Side-chain changes in a minibinder against a 3'-5' exoribonuclease domain-containing protein

The target is a 3'-5' exoribonuclease domain-containing protein from Enterobacteriaceae, or possibly one domain of it.

Target sequence: MKDLFVDIVLLSDMEKAAPLCISAVYFDMNTGELGDEVFVKIDPESCRRAGLDVYSEDLRYWMGKQRYGIDLLSEENRTSLRLAIHLLSGFAFFTPEADVISRDGGLTVWGCNLPTILDCFAAMKAKSLWDRSRFRDFPTLVQVGERAGLQWKEKEEMHPLDVAKEKARYTAKLLNSIRPILKSV

Starting binder sequence: DILDEVLDKFDELMEIIFDMIKAARKKDPKKMKEFAKEFEEQYKEVEDALKELDEDYEKNDPSEFSKEILKSLKKMLENMKKAVKKILS

The two are predicted to dock like this:
Amino acid sequence: MKDLFVDIVLLSDMEKAAPLCISAVYFDMNTGELGDEVFVKIDPESCRRAGLDVYSEDLRYWMGKQRYGIDLLSEENRTSLRLAIHLLSGFAFFTPEADVISRDGGLTVWGCNLPTILDCFAAMKAKSLWDRSRFRDFPTLVQVGERAGLQWKEKEEMHPLDVAKEKARYTAKLLNSIRPILKSV
Amino acid sequence: DILDEVLDKFDELMEIIFDMIKAARKKDPKKMKEFAKEFEEQYKEVEDALKELDEDYEKNDPSEFSKEILKSLKKMLENMKKAVKKILS
């Protein structure tokens, strides 16, 4: 059974932060094998129009990443906020890996900045299938993993989709490292 | 615009699927039949809207990115139909 990892890059550290891009990847928790993936680059102005916060310092930071071949701010291949969230929802709930009817308690999602999904739906005044109680926070997982000796290094020169894939691999690796303990209880 | 219209129709379709999932969990076959009929009607509305978007992109924005967006939306619709078939079986 595959699990979903969603990594959202934000343009603010304030409440109702705008997403700059969304990366999502399915992965096998038991093997660490990666499955289907999606990446969407989001127009910051569409986020501002929706009432989400866009901070100039964050825009400048990502503009500087162009020197590494990471271009999240150009008009090429970017979507509106509304389209981005629909593509994410389709990927999360309507793929062969998403067995929504047989999953007890709904879809569980691992990742970063997951509550922003809910802020986006609220900003668009649209209903959401996403359940906050099913979000599993990657930064929290890292705190546990590093105390157990599994280090996580920030990937400053890596494209956000590739970073999300590495985070999914880290998640599977950590959970596998504690599996013998869990089965012995 | 035409993309917004497509997304409006997808929103309505998503609501119907959510209602079907709830009805399935409650084991309510009468509601399931009602929602299945609504799904088929709305599915056709989304199909027609996607055809209109396809024509609009061909005429006004025939970029590779536009083709990727259209492909993704068509795949999402196909997957929604597969999910509904699974719910109904």

All structures and effects on binding described here are computed predictions, and none has been measured.

1. Phe18Tyr, in the binder's first helix, gives a predicted gain over the starting design. Phe18 rests against target Leu129, and tyrosine keeps that contact while also reaching Lys127. A ring with a polar tip plausibly suits a loop where hydrophobic and charged side chains lie together. Binder Asp11 loses its packing against target His86, but the variant becomes the baseline.

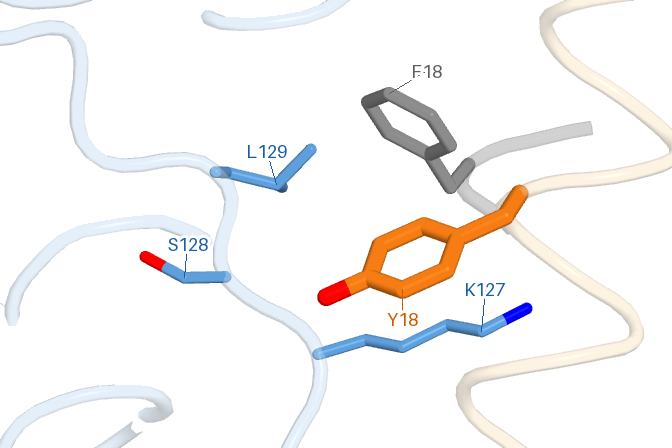
Phe18Tyr near target Lys127, Ser128 and Leu129, with the old side chain gray, the new one orange and target residues blue. Only one of the repeated predictions is pictured each time, with dashes for its possible hydrogen bonds; a bond that most other predictions lack is treated as absent in the text.

2. Glu15Leu, Lys75Arg and Asn79Met together produce a large predicted loss. Leu15 still touches target Lys127 but cannot form glutamate's salt bridge. In the third helix, Met79 gives up a hydrogen bond to the backbone of target Phe94 and lies against Phe94 and Pro96. Position 75 has no stable contact either way. Placing a hydrophobic residue beside the lysine's charge may be costly, though no single change can be blamed.

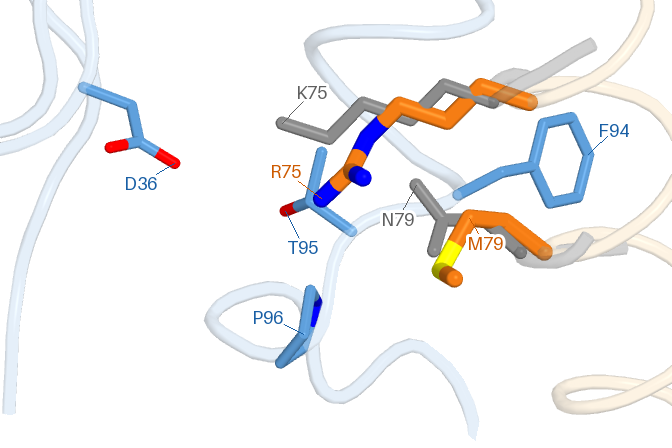
Asn79Met and Lys75Arg, with target Asp36, Phe94, Thr95 and Pro96.

3. With Lys75Glu, Ala83Asp and Lys86Arg, the modelled interface is essentially unchanged, and the baseline stays. Ala83 only grazes target Phe94 and Ile101, whereas Asp83 sits against Ile101. The salt bridge from Lys86 to target Asp99 fades to a marginal contact with arginine, and Glu75 stays clear of the target. Either these differences matter little or they offset each other.

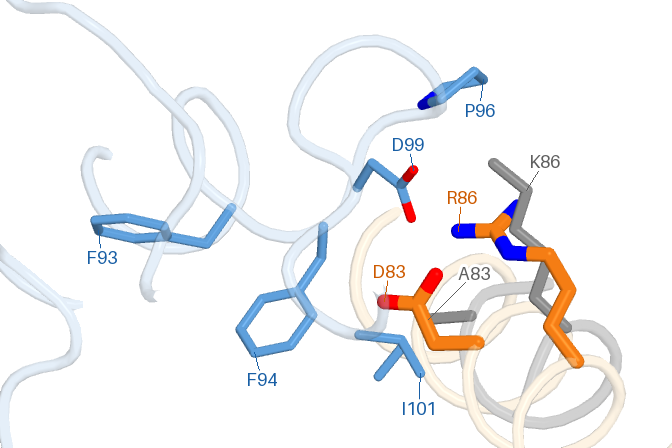
Ala83Asp and Lys86Arg, with target Phe94, Asp99 and Ile101.

4. The predicted effect of Arg25Met, Phe65Leu and Ile87Phe is strongly negative. Phe65, in the third helix, spans the target loop of Asn77, Arg78 and Thr79, while the smaller leucine reaches only Asn77. Phe87 meets target Ile101 as isoleucine did, and neither residue at position 25 holds a contact. Elsewhere, binder Met76 gains target His86 and Tyr18 loses Lys127. Reduced coverage of the loop probably contributes.

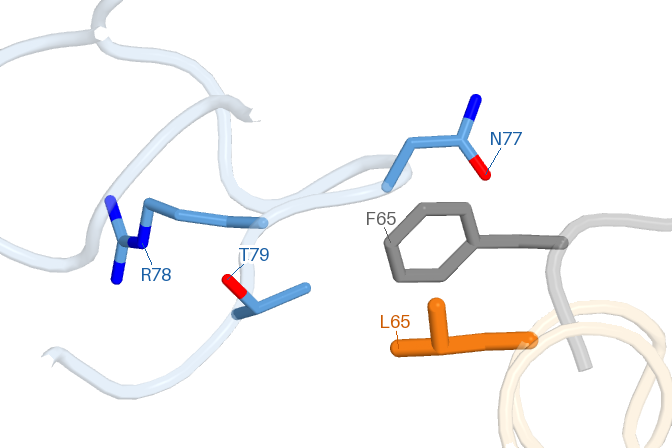
Phe65Leu beside target Asn77, Arg78 and Thr79.

5. Lys86Phe alone is predicted to be roughly neutral and is not retained. The salt bridge to target Asp99 gives way to hydrophobic contact with Ile101. Binder Leu73 also gains contact with target Leu87, while Glu15 loses its packing against Lys127. The Asp99 charge pair thus appears replaceable, at least when nonpolar contact takes its place.

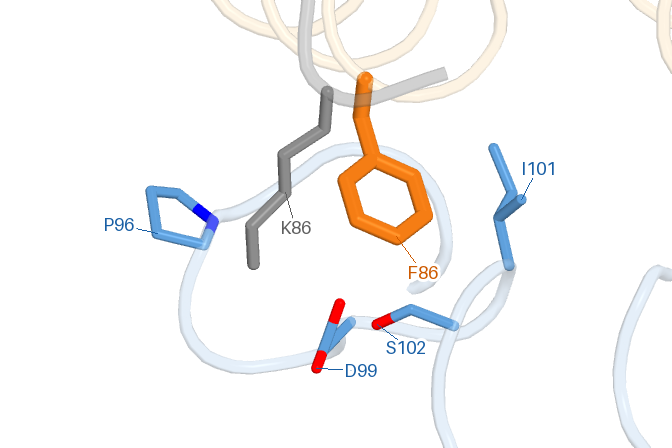
Lys86Phe, with target Pro96, Asp99, Ile101 and Ser102.

6. Phe65Leu by itself makes the modelled interface deteriorate. The ring's contact with target Asn77, Arg78 and Thr79 shrinks to a glancing touch on Arg78, and a new contact between binder Ile21 and target Val100 does not compensate. A broad, flat side chain seems to cover this loop better than a branched one. The loss is smaller than in variant 4, suggesting that the other changes there add a cost.

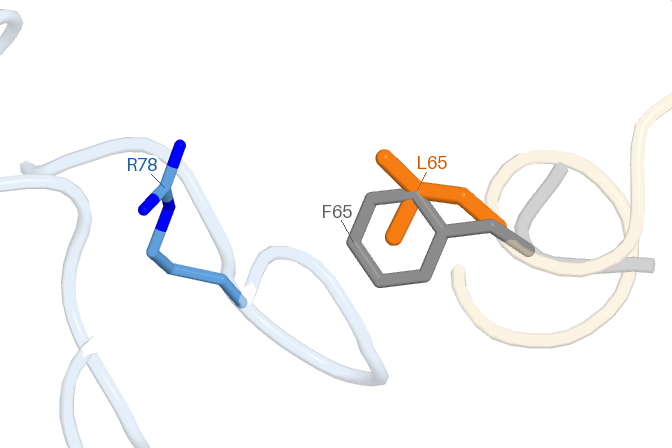
Phe65Leu near target Arg78, with the old binder laid onto the new pose.

7. A large predicted loss follows Leu7Ile, Leu73Val and Lys75Gln. In the first helix, Ile7 keeps leucine's partners on the target helix, Arg82, Leu83 and His86. Val73 loses a faint contact with target Leu87, Gln75 makes no lasting contact, and binder Asp11 regains packing against His86. These small differences do not explain the result. Isoleucine and valine both branch close to the backbone and may fit the binder's helices less well than leucine.

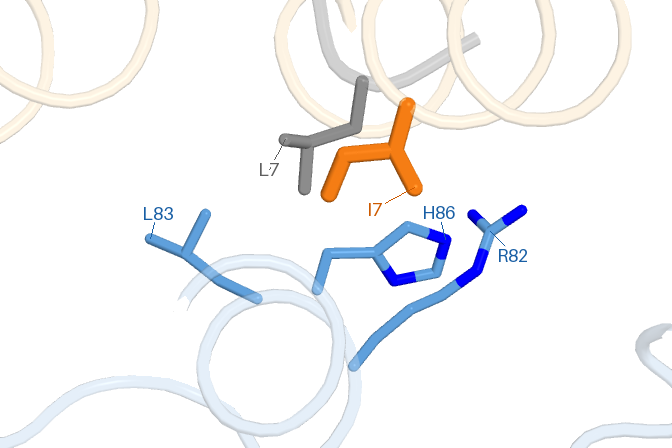
Leu7Ile against target Arg82, Leu83 and His86.

8. For Leu7Gln alone, the predicted effect is negative. Glutamine still lies against target Arg82, Leu83 and His86, and adds hydrogen bonds to His86 and the Leu83 backbone. However, binder Asp4 loses its salt bridge to Arg82, and Ile21 shifts from target Ile101 to Val100. The new bonds apparently fail to repay the cost of putting a polar amide where leucine fits.

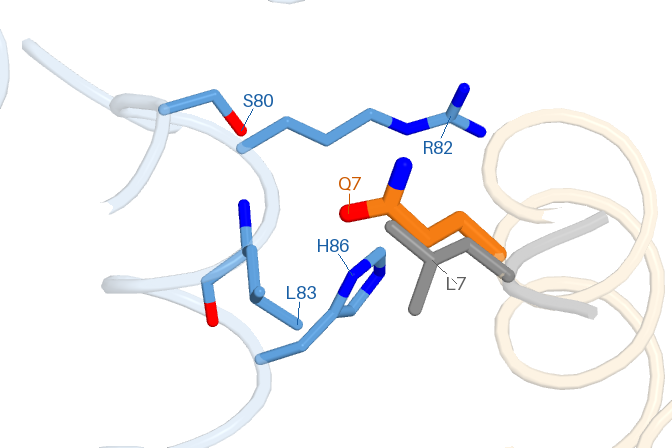
Leu7Gln, with target Ser80, Arg82, Leu83 and His86.

9. The modelled interface improves with Met76Thr, Asn79Gly and Lys86Arg, all in the third helix. Thr76 sits against target Gly90 as methionine did. Gly79 gives up the hydrogen bond to the Phe94 backbone and only brushes that residue, while Arg86 keeps the salt bridge to Asp99. Binder Met14 gains contact with target Lys127. Smaller side chains may let the helix settle more comfortably against the target, but no change is isolated. All three join Tyr18 in the new baseline.

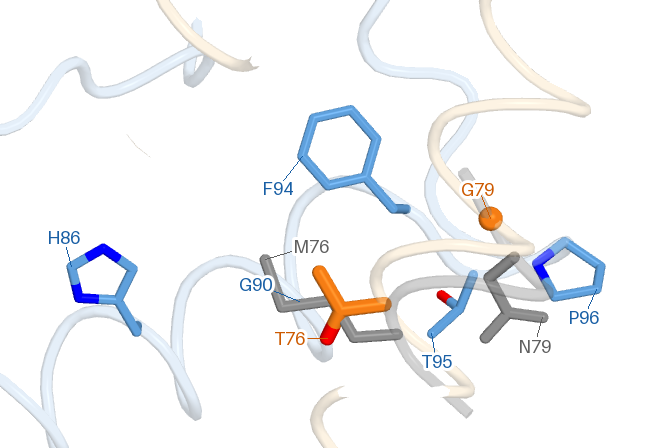
Met76Thr and Asn79Gly, with target His86, Gly90, Phe94 and Pro96.

10. Asp11Gln, Arg25Trp and Phe65Ser bring a predicted loss. Asp11 forms a salt bridge with target Arg82 and a hydrogen bond with His86. The neutral Gln11 turns instead to Ala126 and the Lys127 backbone, and binder Glu15 trades its Lys127 salt bridge for a backbone hydrogen bond. Trp25 loses arginine's contact with target Arg103, and Ser65 scarcely reaches Asn77. The lost charge pairs and the missing ring are both plausible causes.

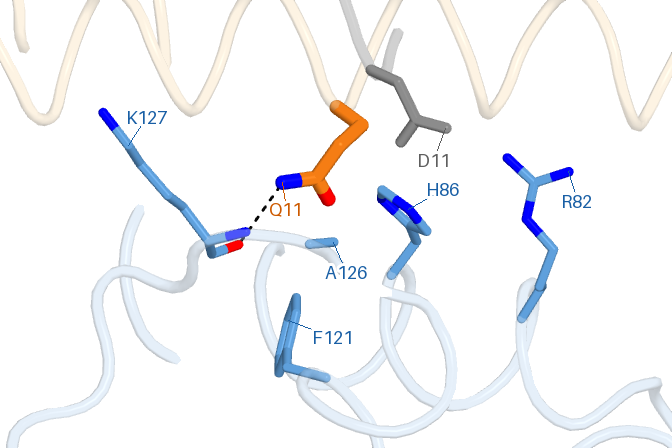
Asp11Gln, with target Arg82, His86, Ala126 and Lys127.

11. Phe10Asn, Glu15Ser and Arg86Asn yield no clear predicted change, so the baseline stands. Phe10 hardly meets target His86, whereas Asn10 lies against it and forms a hydrogen bond. Ser15 replaces the salt bridge to target Lys127 with a hydrogen bond, and Asn86 leaves Asp99 for Ser102. The new polar contacts may balance the lost charge pairs.

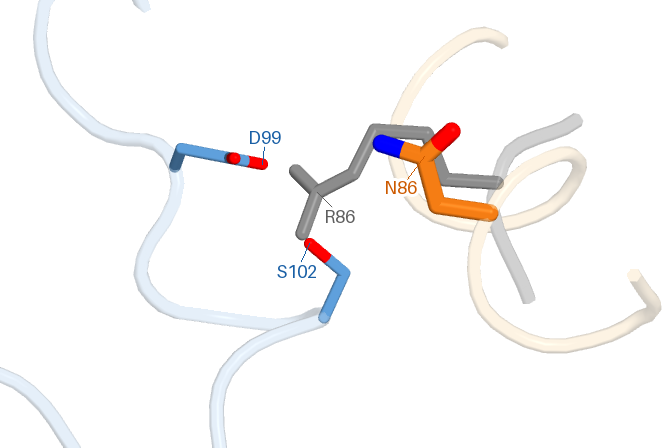
Arg86Asn near target Asp99 and Ser102.

12. The modelled interface deteriorates sharply with Leu7Tyr, Asp11Glu and Met80Gln. Tyr7 keeps target Arg82, Leu83 and His86 as neighbors, Glu11 preserves aspartate's salt bridge and hydrogen bond, and Gln80 stays against Phe94. Elsewhere, binder Met14 loses target Lys127 and Ile21 loses Leu129. Since the changed residues keep their partners, the cause is uncertain. Larger side chains may crowd the target helix, and glutamine may suit the Phe94 ring less well than methionine.

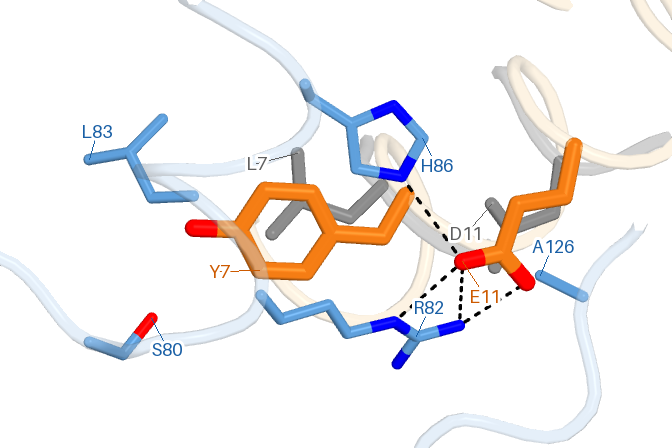
Leu7Tyr and Asp11Glu, with target Arg82, Leu83, His86 and Ala126.

13. Leu7Gln, Ile21Glu and Thr76Val have a strongly negative predicted effect. Gln7 again forms a hydrogen bond to the backbone of target Leu83, and Val76 keeps threonine's contact with Gly90. Ile21 bridges target Ile101 and Leu129, but glutamate retains only Ile101. A charge beside these hydrophobic residues probably adds to the penalty seen for Gln7 in variant 8.

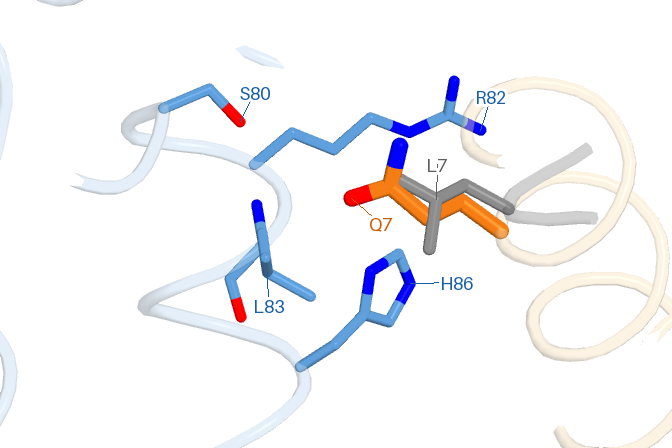
Leu7Gln beside target Arg82, Leu83 and His86.

14. Leu7Trp, Asp11Asn and Arg86Lys lead to a large predicted loss. Trp7 forms a hydrogen bond to the target Arg82 backbone and reaches Met124, but leaves Leu83, as does binder Leu3. Asn11 holds neither of aspartate's bonds to Arg82 and His86, and binder Glu15 loses its salt bridge to target Lys127. Lys86 still pairs with Asp99, so the disruption along the first helix is the likelier cause.

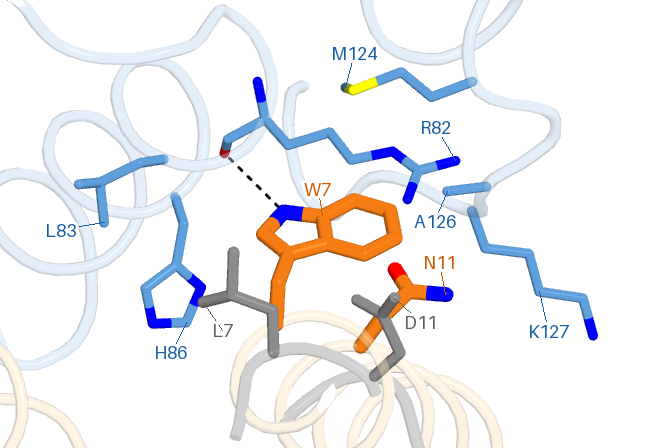
Leu7Trp and Asp11Asn, with target Arg82, Leu83, His86 and Met124.

15. With Leu7Asp, Phe10Ser and Thr76Gln, the predicted effect is again strongly negative. Asp7 gains a hydrogen bond to target His86 but loses Leu83, and binder Asp4 no longer pairs with Arg82. Ser10, like phenylalanine, only skims His86. Gln76 stays against target Gly90 and adds a hydrogen bond to the His86 backbone. As in variant 8, extra hydrogen bonds seem a poor exchange for leucine's hydrophobic fit.

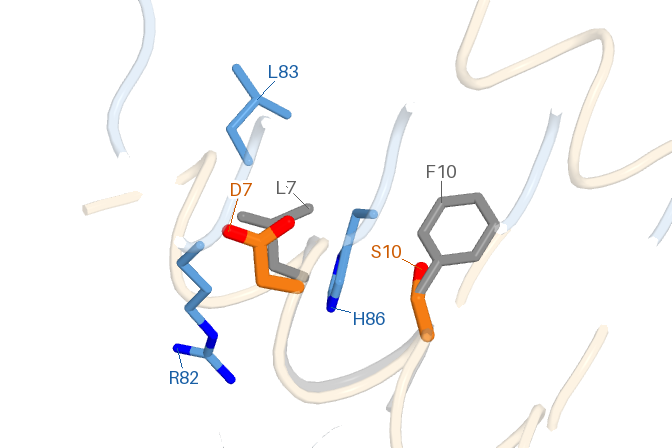
Leu7Asp and Phe10Ser, with target Arg82, Leu83 and His86.

16. Phe10Ser, Glu15Val and Phe65Met make the modelled interface deteriorate markedly. Ser10 remains marginal at target His86, and Val15 replaces the Lys127 salt bridge with faint contacts to Lys127 and Leu129. Met65 touches target Asn77 and Thr79 but misses Arg78. Binder Leu3 and Asp4 also lose their hold on the target helix. Unlike serine in variant 11, valine offers the lysine no polar partner, which may account for part of the loss.

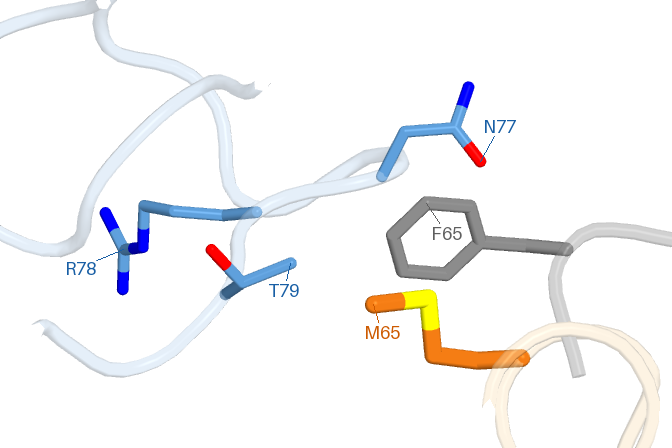
Phe65Met beside target Asn77, Arg78 and Thr79.

17. Ile21Ser, Phe65Tyr and Arg86Gln result in a predicted loss. The short Ser21 reaches neither target Ile101 nor Leu129. Tyr65 adds a hydrogen bond to the Asn77 backbone and keeps Thr79, but loses Arg78. Gln86 moves from target Asp99 to Ile101, and the salt bridges of binder Asp4 and Glu15 disappear. Since position 86 tolerates other substitutions, the changes at 21 and 65 are the stronger suspects.

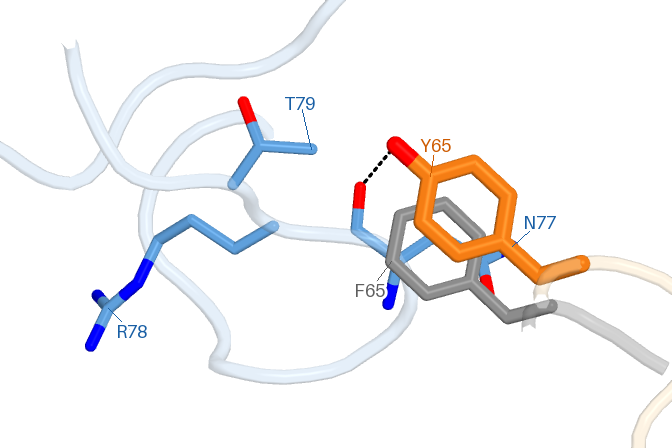
Phe65Tyr beside target Asn77, Arg78 and Thr79.

The best design is variant 9, carrying Phe18Tyr, Met76Thr, Asn79Gly and Lys86Arg. It shows a large predicted gain over the start, and its interface is modelled with confidence.

Final binder sequence: DILDEVLDKFDELMEIIYDMIKAARKKDPKKMKEFAKEFEEQYKEVEDALKELDEDYEKNDPSEFSKEILKSLKKTLEGMKKAVKRILS

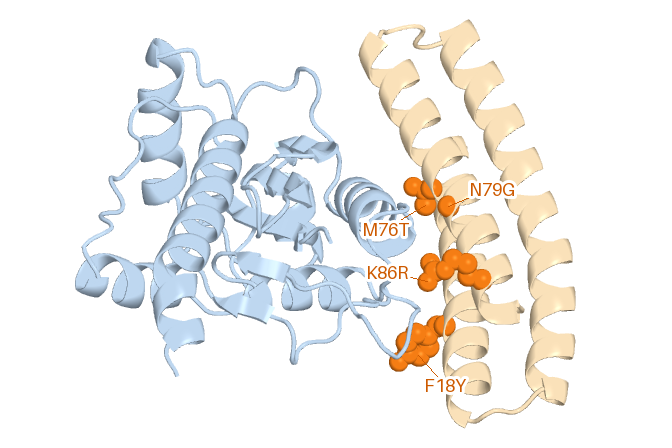
The final complex, with the target pale blue, the binder pale orange and side chains that differ from the start as orange spheres.

Against the target helix bearing Arg82, Leu83 and His86, the predictions favor leucine at binder position 7, with acidic residues at 4, 8 and 11 pairing with Arg82. Every variant replacing Leu7 shows a predicted loss, although only glutamine is tested alone. The target's Asn77 to Thr79 loop appears to prefer phenylalanine at binder position 65. Near target Lys127 and Leu129, the models favor tyrosine at 18, a residue at 15 that can bond to the lysine, and a hydrophobic side chain at 21 that also reaches Ile101.

Target Phe94 is covered by the nonpolar binder residues Met14, Ile17, Met80 and Ala83. Small residues at binder positions 76 and 79, facing target Gly90 and Phe94, are favored as a set with Arg86, although position 86 itself accepts varied chemistry. The predictions argue against shrinking Phe65, removing the charge at 11, placing a nonpolar residue at 15, or exchanging hydrophobic packing at 7 and 21 for polar groups, even where new hydrogen bonds form. The evidence for positions 11, 15 and 21 comes only from combined changes and is less certain.